Substitutions in a minibinder against bacterial agmatinase

The binder covers one face of a helix on bacterial agmatinase, together with the loop leading into it. Small alanines line the middle of this face, charged side chains sit toward either end, and the loop is rich in alanine and glycine.

The target sequence is: MSGSGRPRRFLDLPECALADSGVVILPLPFEKTVSYGRGAATGPRAILEGSTQIELFDEETGVDFDKELRVHTAAEVAAGGLDTEEYLAAVSARVRELRGKFVLALGGEHTVTYGAVRGLDVPPQDLTIVQIDAHADLIDELDGRRWSHGTVMRRLWEEGCRLVQIGVRSLSREEFDLAKRGDRIRTFFAHDLDREWEEALRAIRGLHGPVYLTIDVDGLDPSIIPSTGTPQPDGLSWKQATAVMRAVALAPAARLVGADIVEYVASPDPPGSDLAAAKIATRLLAYRARASRGTRHSNL

The starting design, a helical minibinder of 76 residues, is: GAEEVKELVAELSDVEAIEAGEEIKENYKALFYGEITPEQFREFVEEVMKKYGLEDVDEFYIFFGELQKKYLKIMQ

Backbone model:
């Protein structure tokens, strides 16, 4: 298939016009700080292609994606020829145009999360970001850049966002000290996570107001998704990752206002990683759909 | 659709493609730094769509991506 630059539709679903949709899949193939040709920019198309191998029925939630969701797969926000600030502006403008829809963005470097969050019709001071990630991304400046994959959470925190970080196991001393001060940041480090697991879920279930979920695939254990730029041992199990997604989607006093999956790198070897990354997307959408149907939330 | 937008961009002169792409980039930069409002940016996008006969915002994003591809080819 020539592919002509047109991405596959998510789950190979029938075409759904934007005006008719409730969910928008937004490809953001941005990379700036990785080696040529084989970085996070490959992630969005790989996830869309992998999604075509996933069943349209979600066995955990009972959701039939083709019957219960109206999903529009948007044109990608092309990154070629743009500097970081231009690209982040393009992302924020696109997300703002999608007001009223649930946007699931597919990155790209984690940098794109800044644009996606700033496009939301939510003041940063009101927003909690739940972050699955091996890294804190709280660096003030990386290689002369204030907007990068390693600084993105620092920028959002400075604008007023609250952060709940799950699975962090690679960070600088300065980032560690910032996280431990507890000024709108709660970090659940990987090495403590077995001991603190129930507290992490309780913290998420107790959130109020608008919530954004950012899933850096390197937050999951490399045995599940090795295909990412900076894998770190001792990551989340699949069940841990899905429990966080479920907790966010079903938190009774919170409203999940957007999400992204970032830092995935297309994987011809092993070929199964593309499907695993796509399965993150389908699980999240399934949990969200259950919340929308008024499904009982006990035991979540 | 996407193929129609690709043909549109292929038929633009090199000069017009460069000028259109640069104008869009300048507006993105201005938006990022708050020099124009989101409402002003939306109006700019609508004017581009009208000028080039783009039917919806997805076509605008395809159009812009094709302009950038053409720009890179011109610079080779």
């Amino acid at each position: 298939m020539s592919g002509s630059g047109r991405p596959r539709r998510f789950l190979d679903l029938p075409e759904c016009a934007l005006a008719d949709s409730g969910v928008v899949i937004l490809p953001l193939p941005f990379e700036k700080t990785v080696s040529y040709g084989r970085g996070a920019a490959t992630g969005p198309r790989a996830i869309l292609e992998g999604s075509t191998q996933i069943e349209l029925f979600d066995e955990e939630t009972g959701v039939d994606f083709d019957k219960e969701l109206r999903v529009h797969t948007a044109a990608e926000v092309a990154a070629g020829g743009l500097d970081t600030e231009e690209y982040l502006a393009a992302v924020s403008a696109r997300v703002r145009e999608l007001r009223g829809k649930f946007v699931l963005a597919l990155g790209g470097e984690h940098t794109v999360t800044y644009g996606a969050v700033r496009g939301l019709d939510v003041p940063p001071q009101d927003l909690t970001i739940v972050q699955i990630d091996a890294h804190a991304d709280l660096i003030d400046e990386l290689d002369g850049r204030r907007w990068s994959h390693g600084t993105v959470m620092r920028r959002l925190w400075e604008e007023g966002c609250r952060l709940v970080q799950i699975g962090v196991r690679s960070l600088s001393r300065e980032e560690f000290d910032l996280a431990k001060r507890g000024d709108r940041i709660r970090t659940f480090f990987a090495h403590d996570l077995d001991r603190e697991w129930e507290e992490a879920l309780r913290a998420i279930r107790g959130l109020h107001g608008p919530v954004y979920l950012t899933i850096d695939v390197d937050g999951l254990d490399p045995s599940i998704i090795p295909s990412t730029g900076t894998p770190q041992p001792d990551g989340l199990s699949w069940k841990q990752a899905t429990a966080v997604m479920r907790a966010v989607a079903l938190a009774p006093a919170a409203r999940l206002v957007g999400a992204d999956i970032v830092e995935y790198v297309a994987s011809p070897d092993p070929p199964g990683s593309d499907l695993a990354a796509a399965k993150i997307a389908t699980r999240l959408l399934a949990y969200r759909a259950r919340a929308s149907r008024g499904t009982r939330h006990s035991n979540l | 659709g996407a193929e129609e937008v690709k043909e549109l961009v292929a038929e633009l002169s090199d000069v017009e493609a460069i000028e259109a792409g640069e104008e869009i980039k300048e507006n993105y930069k201005a938006l990022f730094y708050g020099e124009i409002t989101p409402e002003q940016f939306r109006e700019f996008v609508e004017e581009v769509m009208k000028k080039y006969g783009l039917e919806d915002v997805d076509e605008f994003y395809i159009f812009f991506g094709e302009l950038q591809k053409k720009y890179l080819k011109i610079m080779q």

Binder helix 2 lies against the target around E85, E86 and A89, and helix 3 meets target A93 and R96. Helix 4 reaches target H72, R94 and E97 and follows the loop from A75 to L82.

Each step makes one substitution in the template, meaning the best design so far, and is judged against it. All the structures and effects described here come from computational prediction of the interface, and none is measured.

The first step, Y33S in binder helix 2, is predicted to be harmful. The tyrosine only grazes target E85, and serine makes no lasting contact. Nearby, binder Y28 stops resting against target E86, and binder K29 loses its salt bridge to target D83. The large ring may help hold its neighbors in position, despite doing little directly. The template keeps Y33.

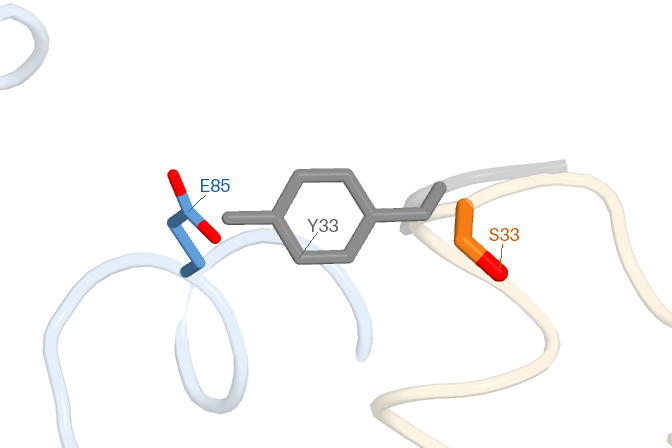
Y33S is shown beside target E85, with the old side chain in gray, the new one in orange and the target in blue. These views use one predicted model apiece and draw its polar contacts as dashes; some don't hold up in repeat predictions, and the text doesn't count them.

Y28L, also in helix 2, is predicted to be very helpful. Leucine lies against the same target residues as tyrosine: E86, A89 and A90. Elsewhere, binder Q68 gains contact with target L82 and gives up a hydrogen bond to the backbone of target G80. Since position 28 keeps its partners, the likely difference is fit, with a compact aliphatic side chain settling onto the alanines more comfortably than a broad ring. L28 enters the template.

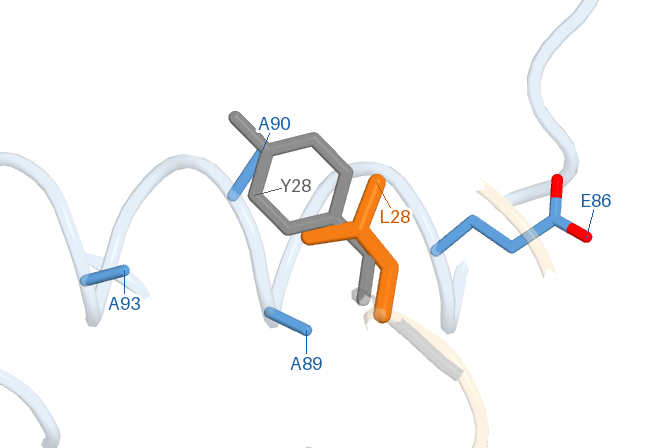
Y28L is shown with target E86, A89, A90 and A93.

In helix 4, V57Y is predicted to be helpful. Valine just brushes target R94, whereas tyrosine reaches far enough to lie against target E97. Binder Q68 also recovers its hydrogen bond to the backbone of target G80. The longer side chain plausibly extends the interface over this end of the target helix, and Y57 is carried forward alongside L28.

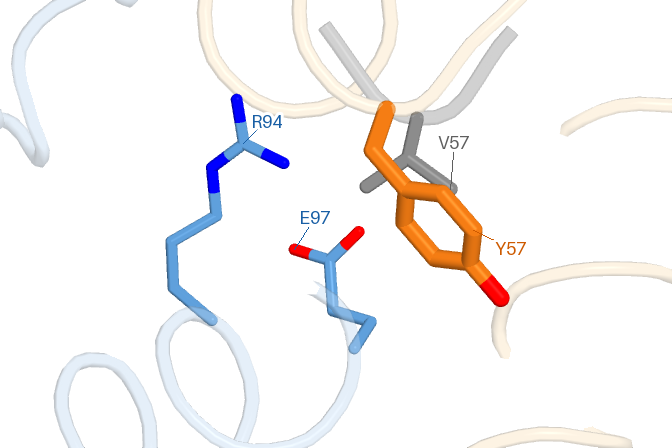
V57Y is shown with target R94 and E97.

K29R is predicted to be harmless, leaving the design about level with the template. Arginine reproduces what lysine does from helix 2, forming salt bridges with target D83 and E86 while leaning on E86. Either long, positively charged side chain appears to suit this acidic patch. With nothing gained, K29 stays.

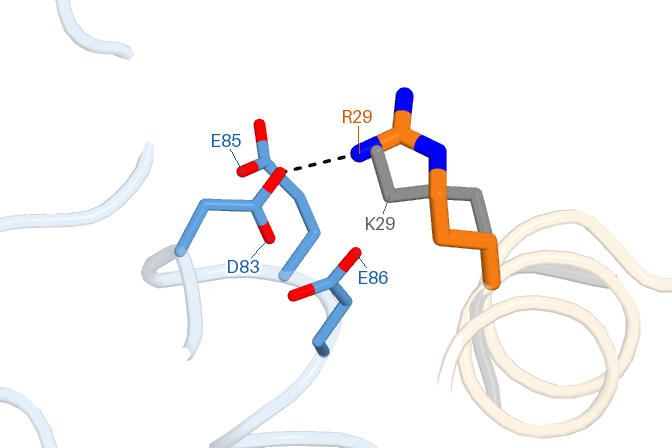
K29R is shown with target D83, E85 and E86.

The next step, Y61D in helix 4, is predicted to make little difference. Tyrosine rests against target V77 and R94. Aspartate gives up that packing but forms a salt bridge with R94, and binder Y57 now touches R94 as well. These gains may offset the loss of the ring, which would explain how such different chemistry gives a similar result. The template retains Y61.

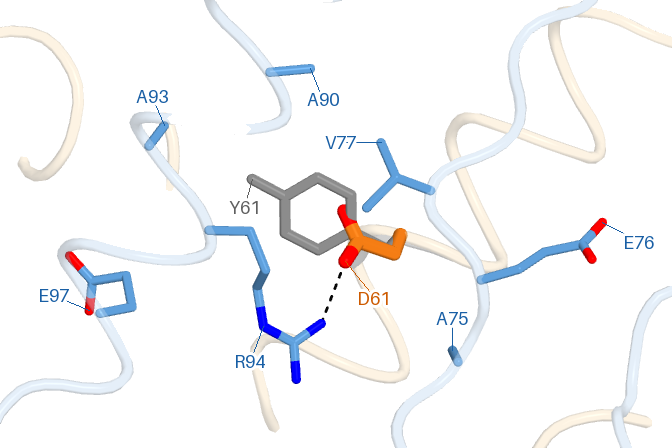
Y61D is shown among target residues including V77, R94 and E97.

Y57H is predicted to be neutral. Histidine lies against target E97 just as tyrosine does. The smaller ring seems to reach far enough, suggesting that the tyrosine hydroxyl is not essential here. Y57 remains in place.

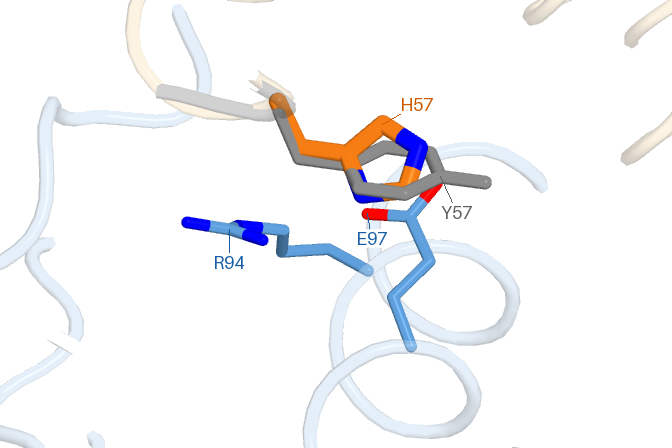
Y57H is shown with target R94 and E97.

Further along helix 4, I62A is predicted to be harmful. Isoleucine sits against A75 in the target loop, while alanine has no stable contact with the target. A target alanine projects very little, so the binder probably has to supply the reach and most of the nonpolar surface. The template keeps I62.

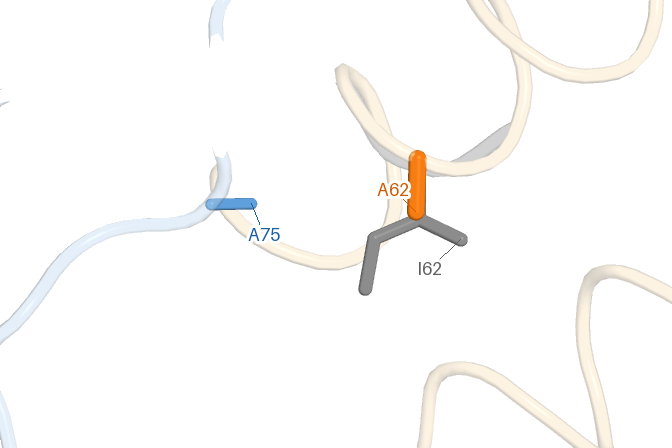
I62A is shown with target A75.

Y57R is predicted to be harmless, with no real gain. Arginine preserves the packing against target E97 and adds a salt bridge to it, and binder Y61 gains a hydrogen bond to the same glutamate. Polar groups must shed water to pair up, which may cancel the benefit. Tyrosine, histidine and arginine all fare alike, so reaching E97 seems to matter more than matching its charge. Y57 is retained.

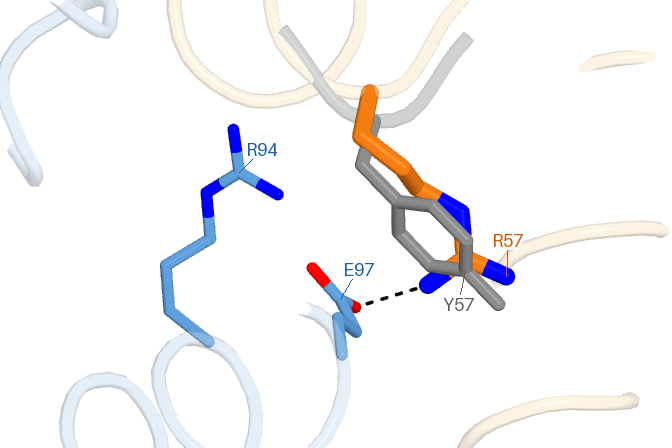
Y57R is shown with target R94 and E97.

D58V, in helix 4, is predicted to be very harmful. In the template, the aspartate forms hydrogen bonds with target H72 and the backbone of target A75, rests against A75, and makes a salt bridge with target R94. Valine has neither a charge nor side-chain atoms that can form hydrogen bonds, and it keeps none of these contacts. Binder Y61 also parts from target V77, and binder I62 from target A75. The aspartate therefore looks like an anchor for this stretch of helix, and it stays.

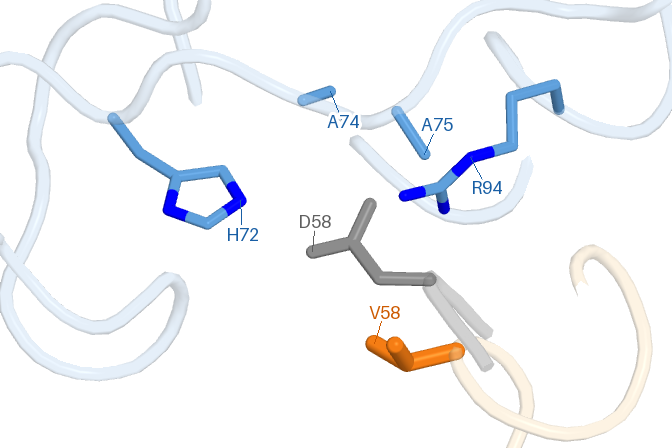
D58V is shown with target H72, A74, A75 and R94.

Back in helix 2, K25R is predicted to be neutral. Lysine donates a hydrogen bond to the backbone of target G81 and lies along target L82 and E86. Arginine does all of this and adds a salt bridge with E86. As at binder position 57, an extra charge pair does not by itself make a better design. K25 is kept.

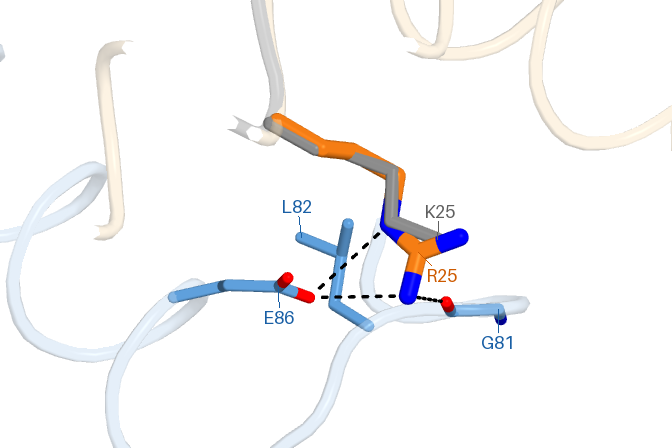
K25R is shown with target G81, L82 and E86.

The substitution D58H is predicted to be strongly harmful. Histidine still touches target A75, but the hydrogen bonds to target H72 and the A75 backbone are gone, as is the salt bridge to target R94. Binder I62 again loses contact with A75. Polarity alone is apparently not enough, since a mostly uncharged ring is a poor stand-in for a small carboxylate. The template is unchanged.

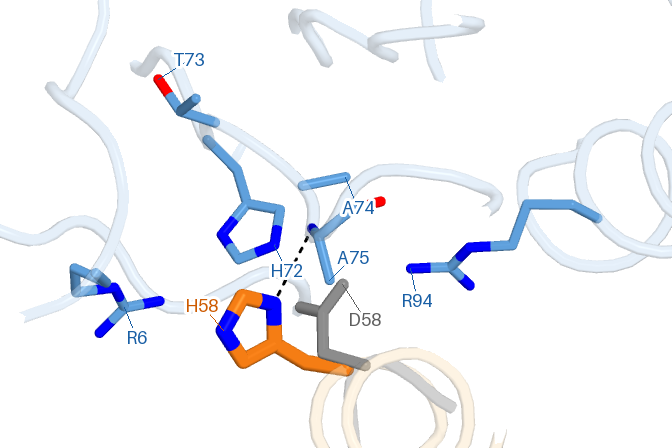
D58H is shown among target residues including R6, H72, A75 and R94.

At the same position, D58Y is predicted to be harmful. Tyrosine rests on target A75 without making any of the aspartate's polar links, and binder I62 comes away from A75. The likely cause is again the missing carboxylate, though the contacts do not explain why tyrosine costs less than histidine. D58 remains.

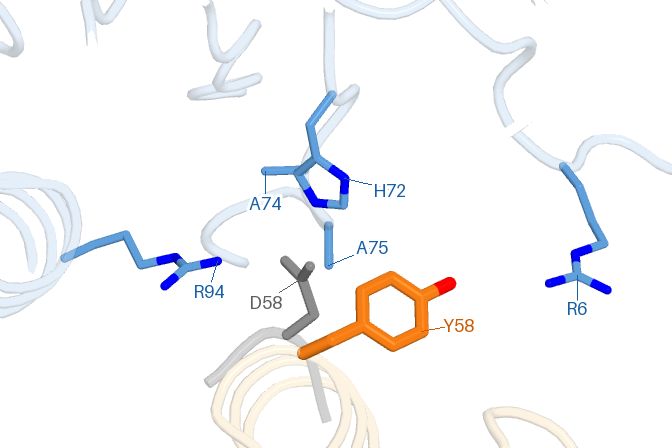
D58Y is shown with target R6, H72, A74, A75 and R94.

K25A is predicted to be harmless, coming out about even with the template. Alanine loses the hydrogen bond to the backbone of target G81 and only skims target L82 and E86. Meanwhile, binder Q68 shifts its packing from target G80 to G81 and forms a hydrogen bond with the G81 backbone, and binder Y61 gains one to target E97. Either these adjustments compensate or the lysine contributes little in the first place. The template still carries K25.

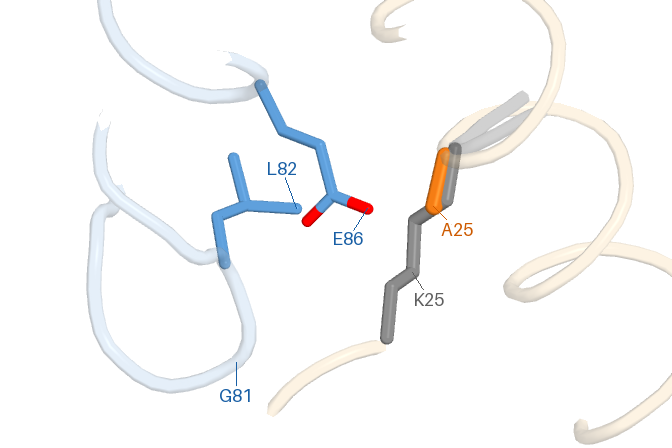
K25A is shown with target G81, L82 and E86.

L28F is predicted to be very harmful. Phenylalanine meets target E86, A89 and A90, as leucine does, but binder K25 no longer lies against E86, and binder Q68 loses both its packing and its backbone hydrogen bond at target A78. A rigid ring may prop the binder away from the target and loosen contacts elsewhere. Both aromatic residues fare much worse than leucine here, which points to the ring's bulk or shape more than to tyrosine's hydroxyl. L28 stays.

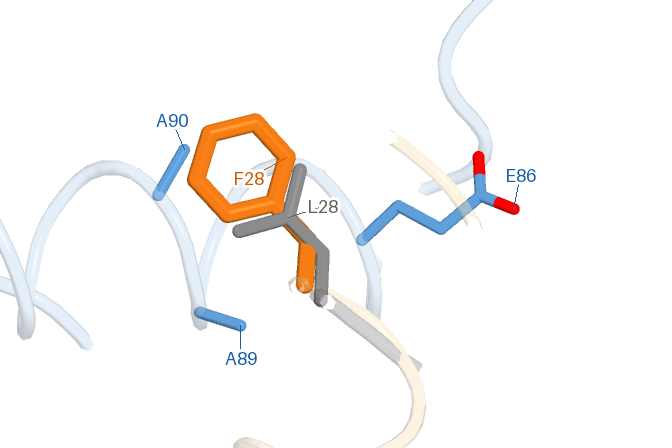
L28F is shown with target E86, A89 and A90.

Earlier in helix 2, G21M is predicted to be helpful. Glycine has no consistent contact with the target, while methionine reaches G81 in the target loop. Binder K25 trades its contact with target L82 for a salt bridge to target E86. Farther away, binder D58 gains a salt bridge to target R6, and binder Y61 a hydrogen bond to target E97. Methionine may help by covering the loop, and it also favors a helix more than glycine does, but this step cannot separate those effects. M21 joins the template.

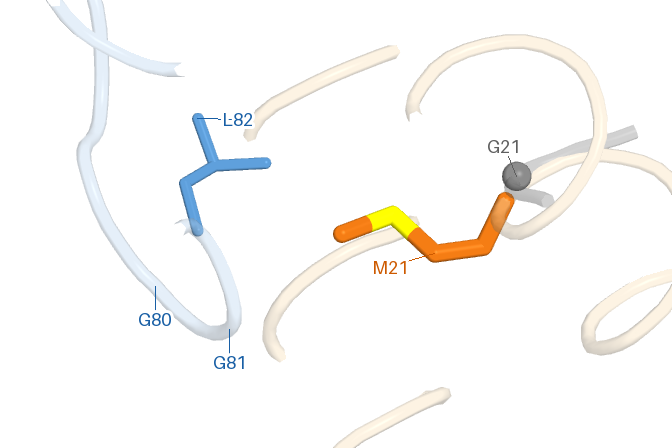
G21M is shown with target G80, G81 and L82.

On this template, D58K is predicted to be harmful. The aspartate's salt bridges to target R6 and R94 disappear, along with its packing and its hydrogen bonds to target H72 and the A75 backbone. Lysine makes only a glancing contact with target E15, plausibly because its positive charge is unwelcome between the arginines. Binder I62 again loses target A75, and although binder M21 and L28 both gain contact with target L82, that does not make up the difference. D58 is kept.

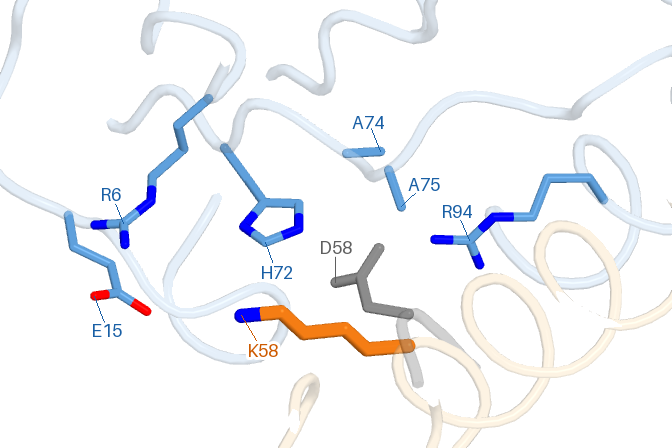
D58K is shown among target residues including R6, E15, H72, A75 and R94.

The best design of the series carries G21M/Y28L/V57Y. It is predicted to be far better than the starting design, and its interface is modelled with confidence.

Its sequence is: GAEEVKELVAELSDVEAIEAMEEIKENLKALFYGEITPEQFREFVEEVMKKYGLEDYDEFYIFFGELQKKYLKIMQ

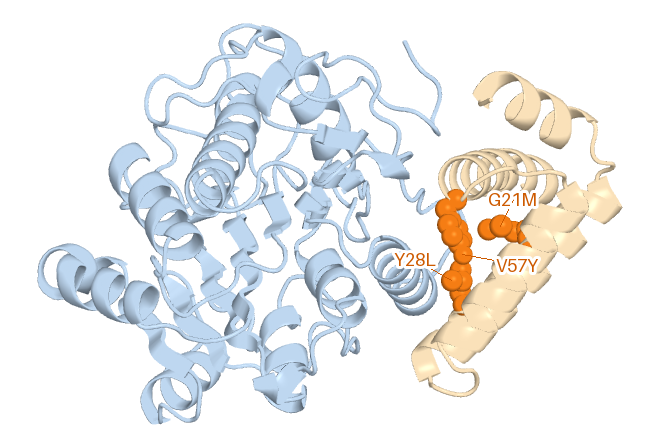
The whole complex is shown with the target in pale blue, the binder in pale orange and the G21M/Y28L/V57Y side chains as orange spheres.

Against this target, the predictions favor above all an aspartate at binder position 58 and a leucine at position 28. The aspartate ties together target R6, H72, R94 and the A75 backbone, while the leucine fits the shallow surface at target A89 and A90. Around them, the predictions favor side chains with enough reach: methionine at 21 for target G81, tyrosine at 33 for target E85, isoleucine at 62 for target A75, and tyrosine, histidine or arginine at 57 for target E97.

Other binder positions allow more choice. Lysine and arginine serve equally at 29, opposite target D83 and E86. Position 25 accepts lysine, arginine or alanine, and position 61 accepts tyrosine or aspartate. Binder F32 nestles against target E85, L88, A89, Y114 and W147, but it is never varied, so its importance is untested.

The changes the predictions disfavor are an aromatic ring at binder position 28, short side chains at 21, 33, 57 or 62, and the loss of the carboxylate at 58.